User: The target is a polysaccharide deacetylase family protein from Cytophagales.

Target sequence: MNKVLYLTFDDGPIPEVTPWVLEQLAGYNAKATFFCVGENVAKYPHIAAEIVKQGHGLANHTFNHLKGWQTPVADYVQNTALCQEQLNQFPALNTSRKLFRPPYGRISPAQAAILRKEYELIMWDVLTNDYDATLSPELCLEKAVEHTVEGSIIVFHDSLKAQRNMQFALPKFLAHFTAQGYTFEVL

Starting binder sequence: MLTAEQRRRLLEHYEVWARYTRSPRQRRMFRDMLPIIRRVRDIEDLRRRRREWRERYGSVTHENPLDLI

Expert: All structures and outcomes here are computed by prediction rather than measured.

User: Is complex formation predicted to be favoured or disfavoured by V16A/T61S in the binder?

Expert: Strongly disfavoured. In the starting design, V16 in helix 1 rests against target P109, while loop residue T61 only grazes target D125. The mutant has no reliable pose, so its contacts are unknown. Trimming valine to alanine may remove useful hydrophobic packing, although T61S could share the blame. The starting design remains the current lead.

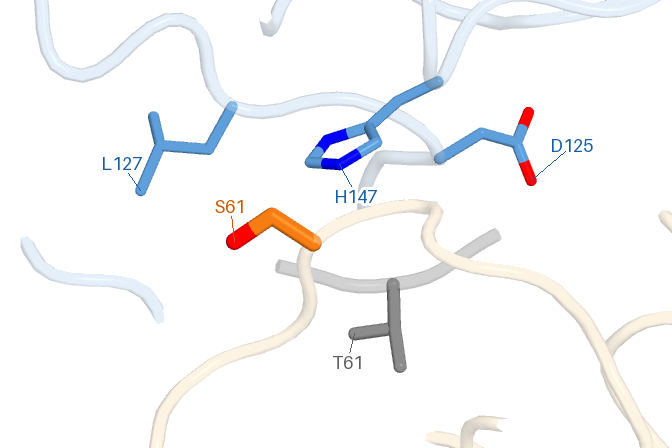
T61S near target D125, L127 and H147, with the mutant laid onto the earlier pose; close-ups show old side chains in gray, new ones in orange and target residues in blue. Dashes in these pictures mark polar contacts in a single prediction; the text counts only contacts that most of the models share.

User: How would you tag the prediction for H13V/R54S/H62L: better, worse or tie?

Expert: Worse, so it is dropped. Valine at 13 in helix 1 still meets target W69, as histidine does, and position 54 in helix 3 has no lasting contact either way. The visible losses are in the binder's C-terminal loop: L62 gives up the packing of H62 on target L127, and binder S59 loses its hydrogen bond to target H147. A loosened loop may explain the decline.

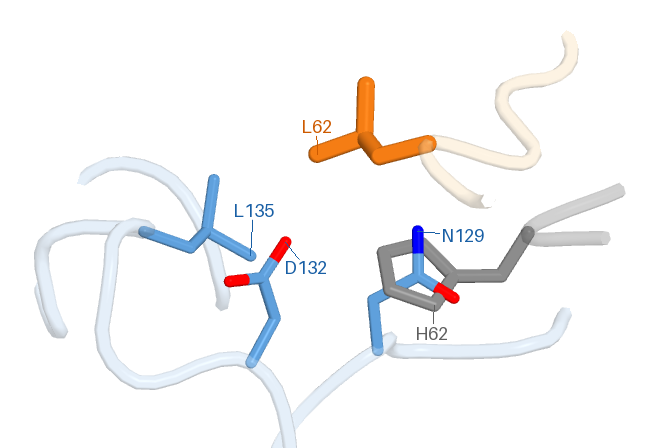
H62L near target N129, D132 and L135, with the old binder laid onto the new pose.

User: What happens to predicted affinity with E12M/Q26I?

Expert: It holds about steady. In helix 1, E12 packs against target P109, and the flexible, nonpolar methionine reaches target W69 and S108 as well. In helix 2, however, isoleucine cannot make the hydrogen bond that Q26 forms with target D125, and hardly reaches that residue. Binder S59 also stops packing against target H147. Gains and losses may cancel, and neither change is kept.

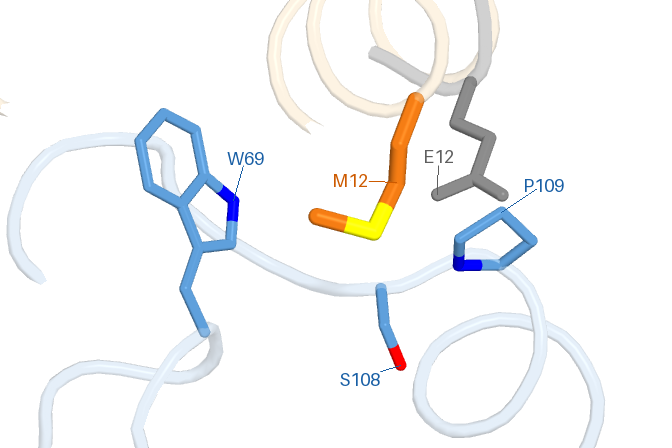
E12M beside target W69, S108 and P109.

User: Is W17L/H62I expected to enhance binding?

Expert: No, predicted binding is reduced, and the current lead stays. W17 in helix 1 lies against target M123 and W124, and H62 against target L127. The mutant cannot be placed with confidence. Leucine offers much less surface than tryptophan's broad ring, a plausible cost, but this is also the second setback involving a hydrophobic residue at 62.

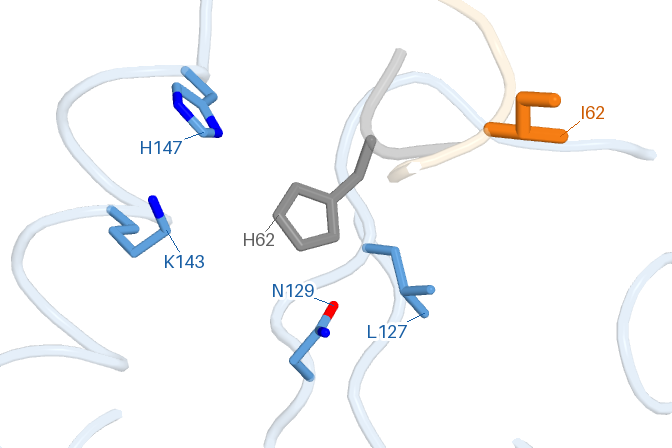
H62I near target L127, N129, K143 and H147, with the mutant laid onto the earlier pose.

User: Do the predictions favour the complex with R22H/L68H?

Expert: They do, and this mutant becomes the current lead. R22, in the loop after helix 1, packs against target I153 but sits near the like charge of target R97. The mostly neutral histidine avoids that pairing and touches target I122. Near the binder's C-terminus, L68 rests on target W69, whereas H68 turns to target R106. Binder E63 gains a salt bridge with R106, while binder D67 loses its backbone hydrogen bond to it. The new arrangement around that arginine may help, but neither change is tested alone.

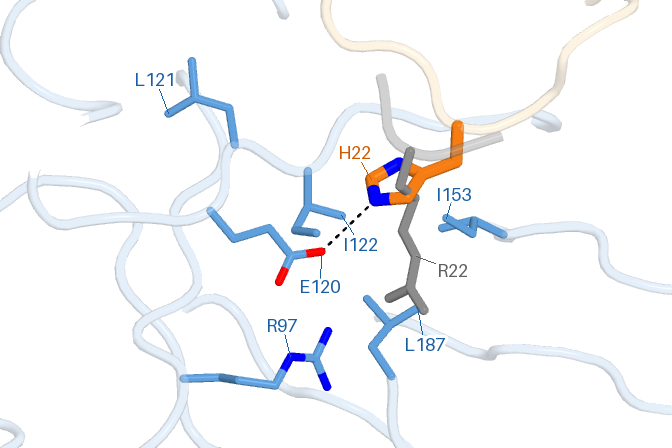
R22H among target R97, E120, L121, I122, I153 and L187.

User: Is R9Y/Y20A predicted to be better, worse or a tie?

Expert: Far worse, and it is discarded. Both positions lie in helix 1: R9 packs against target W69, and Y20 against target A112, R116 and L121. No dependable pose emerges for the mutant. Alanine probably leaves the space of the tyrosine ring unfilled, though the bulky ring added at 9 could also interfere.

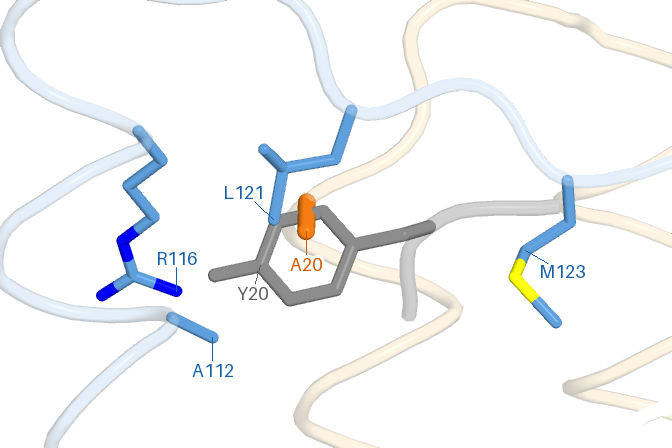
Y20A beside target A112, R116, L121 and M123.

User: Describe the effect of R49H/E63P/H68L on predicted affinity.

Expert: It falls, so the current lead stands. Position 49 in helix 3 makes no consistent contact before or after. Proline at 63 trades the salt bridge with target R106 for packing against target M123 and W124, and L68 only brushes R106, where H68 packs against it. Binder H13 gains a hydrogen bond to the backbone of target G105, but that apparently does not make up for the weaker hold on the arginine.

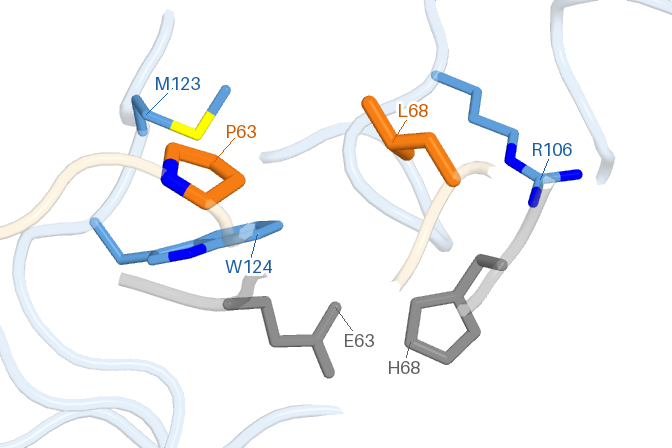
E63P and H68L near target R106, M123 and W124, with the old binder laid onto the new pose.

User: Does H13E/H22F strengthen binding in the model?

Expert: No, predicted binding drops sharply, and both changes are set aside. E13 keeps the packing of H13 against target W69 and adds a hydrogen bond to it. F22 keeps the contact of H22 with target I122 and adds target I153. These look like gains, but the whole pose shifts. Binder V16 picks up target A112, and binder W17 gains target P102 and I107 while leaving W124. The salt bridge between binder E63 and target R106 breaks. The new contacts seem to come at the expense of a better overall fit.

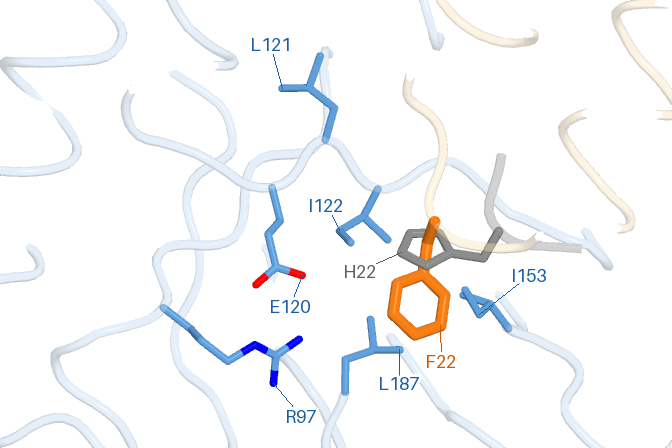
H22F among target R97, E120, L121, I122, I153 and L187.

User: Is the modelled complex favoured or disfavoured by V16I/Q26L/H62D?

Expert: Favoured, and all three changes pass into the current lead. Where V16 packs against target P109, the larger isoleucine lightly touches target I107, S108, P109 and A112. L26 loses glutamine's hydrogen bond to target D125 but still packs there. H62, by now only skimming target W124, becomes an aspartate that packs against target L127 and hydrogen bonds to target Y131. Elsewhere, binder H22 gains a hydrogen bond to the backbone of target G151, and binder Y20 leaves target A112. The carboxylate suits tyrosine's hydroxyl in a way that leucine or isoleucine cannot, but the credit cannot be divided.

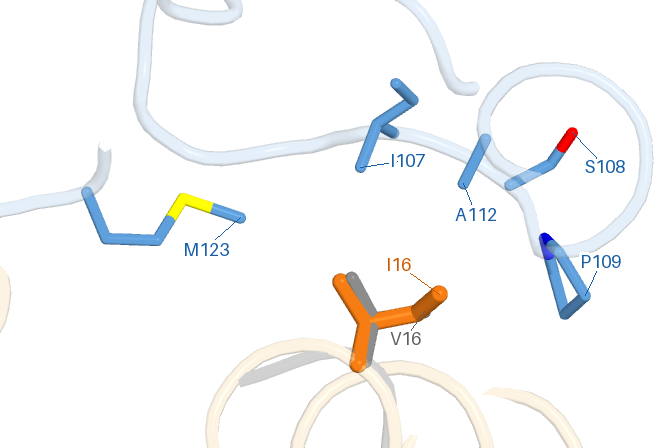
V16I beside target I107, S108, P109, A112 and M123.

User: Better, worse or tie for the E12D/H68L prediction?

Expert: Worse, so it is not carried forward. The shorter D12 still packs against target P109, and L68 contacts target W69 and R106, just as H68 now does. Binder S23 even gains a backbone hydrogen bond to target D125. The contacts do not explain this result.

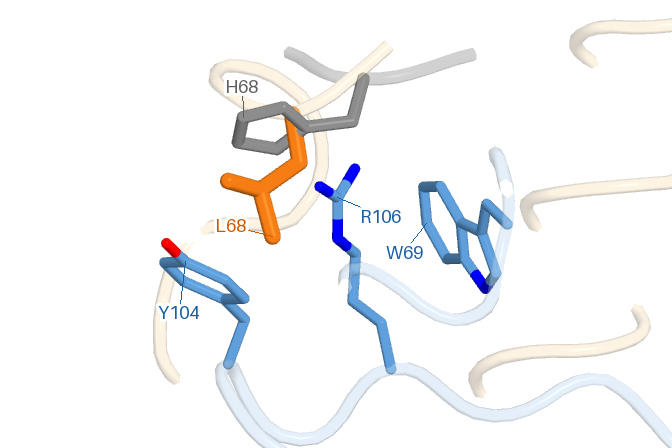
H68L beside target W69, Y104 and R106.

User: And how does predicted affinity respond to E12D/V60P?

Expert: It stays about level, leaving the current lead in place. D12 again keeps target P109. V60, in the C-terminal loop, has only glancing contact with target W124 and L127, and proline has none that persists. Binder I16 settles more firmly against target I107, S108 and P109. Unless proline is masking a cost, E12D is tolerated, which points to H68L as the trouble in the previous mutant.

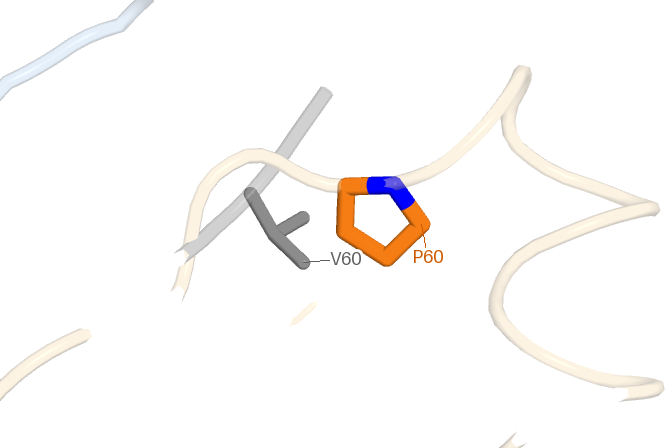
V60P, with no target residue close enough to be drawn.

User: Should S59P/V60P/H68L enhance binding, going by the predictions?

Expert: No, it is predicted to weaken binding, and it is dropped. P59 packs against target H147 as serine does, P60 loses valine's faint contacts, and L68 keeps target R106 but leaves W69. Binder I16 gains packing on target I107 and P109, and binder S23 a backbone hydrogen bond to target D125, while binder H22 loses its bond to target G151. Replacing H68 is again a suspect, though adjacent prolines may also restrict the loop.

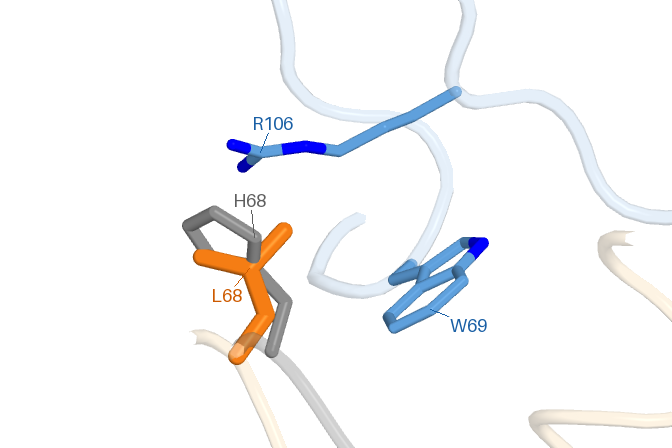
H68L beside target W69 and R106.

User: Which way does E63R/H68F tip predicted complex formation?

Expert: It is disfavoured, and the current lead holds. E63 packs against target Y104 and pairs with target R106. Arginine keeps Y104 and adds packing and a hydrogen bond with target Y131, but reversing the charge forfeits the salt bridge. F68 retains histidine's contacts with target W69 and R106. Losing the charge pair may be the cost, or an aromatic ring may not be enough at 68 without histidine's polar nitrogens.

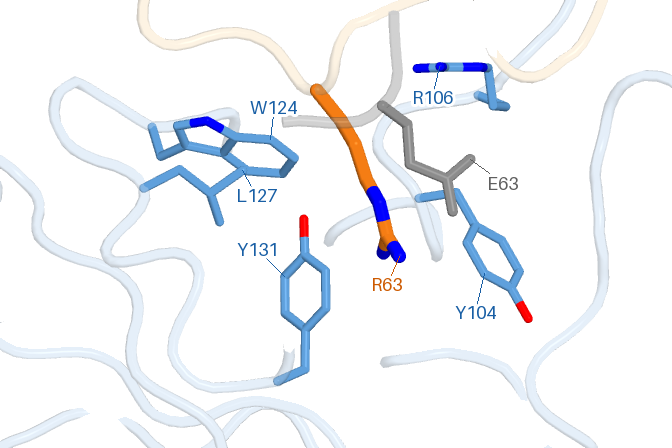
E63R among target Y104, R106, W124, L127 and Y131.

User: What tag does E63A/H68L get in the predictions?

Expert: Worse, so neither change is kept. A63 loses target Y104 and the salt bridge, instead packing against target W124 and hydrogen bonding to target R106 through its backbone. Binder N64 makes a similar bond, and binder I16 gains packing on target P109. L68 keeps target W69 and R106, but binder I69 lets go of W69 and binder H22 loses its bond to target G151. Backbone bonds may be a poor substitute for the charge pair, though H68L again clouds the comparison.

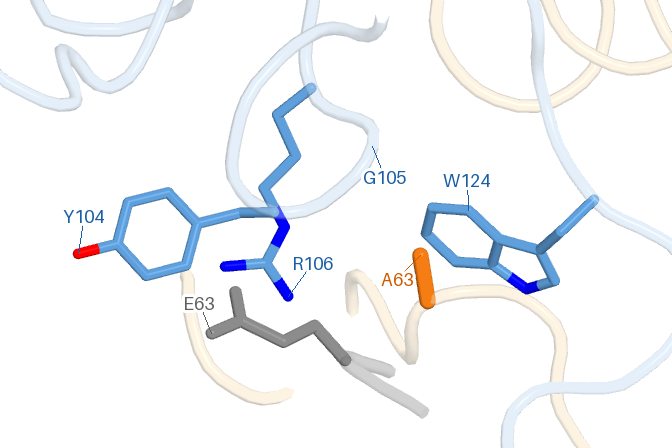
E63A near target Y104, G105, R106 and W124.

User: What does H22R/V60P do to predicted affinity?

Expert: It rises, and this mutant becomes the current lead. Arginine returns to 22, keeping the packing against target I153 but losing histidine's hydrogen bond to the backbone of target G151. P60 grazes target V126 and L127, where valine grazes W124 and L127. Binder I16 packs more firmly against target I107, S108 and P109, although that also occurs in the earlier tie. Proline may steady the loop, but the contacts give no clear cause. The result does suggest that the earlier gain from R22H/L68H owes more to H68 than to removing the arginine.

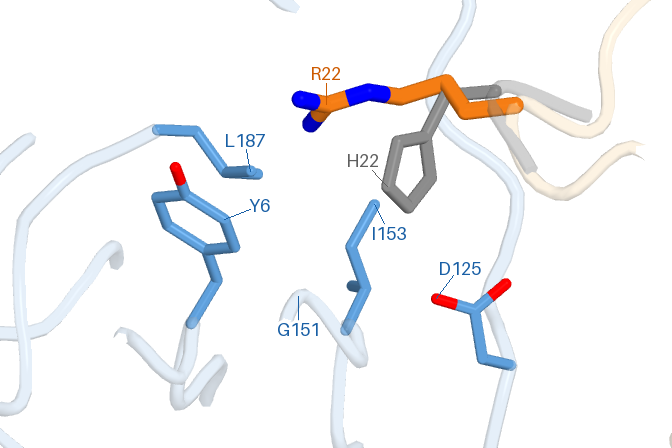
H22R near target Y6, D125, G151, I153 and L187.

User: Which design comes out best overall?

Expert: That last mutant, which is predicted to be far better than the start and has a confidently modelled interface. Its net changes are V16I/Q26L/V60P/H62D/L68H.

Final binder sequence: MLTAEQRRRLLEHYEIWARYTRSPRLRRMFRDMLPIIRRVRDIEDLRRRRREWRERYGSPTDENPLDHI

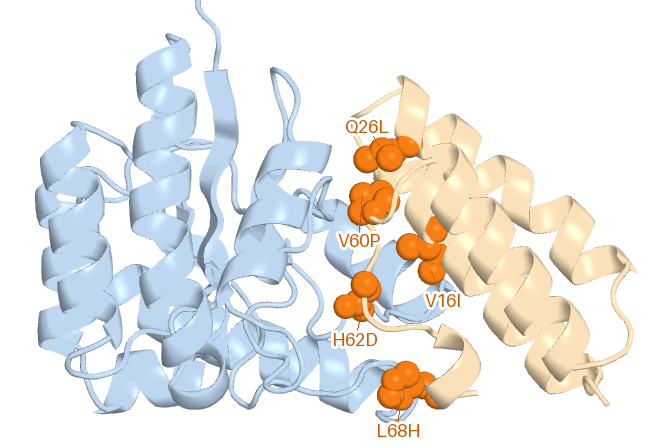
The whole final complex, with the target in pale blue, the binder in pale orange and side chains that differ from the start as orange spheres.

User: So what does this target want from a binder?

Expert: Since every mutant combines changes, single-position preferences are inferences. The predictions favour large side chains along helix 1: isoleucine at 16 against target I107, S108 and P109, tryptophan at 17 against target G105, M123 and W124, and tyrosine at 20 against target L121. Binder R9 and H13 cover target W69, while position 12, beside target P109, appears tolerant. Arginine suits 22, against target I153, and leucine can serve at 26 without a hydrogen bond to target D125.

In the C-terminal loop, the predictions favour glutamate at 63 to pair with target R106, and histidine at 68 against target W69 and R106, with binder I69 also resting on W69. Proline at 60 and aspartate at 62 belong to improved mutants, though neither has a firm contact in the final model.

They argue against shrinking 16, 17 or 20, putting leucine or isoleucine at 62, combining H13E with H22F, and giving up E63 or H68. Every mutant that replaces H68 is predicted to bind more weakly, even when its replacement touches the same target residues.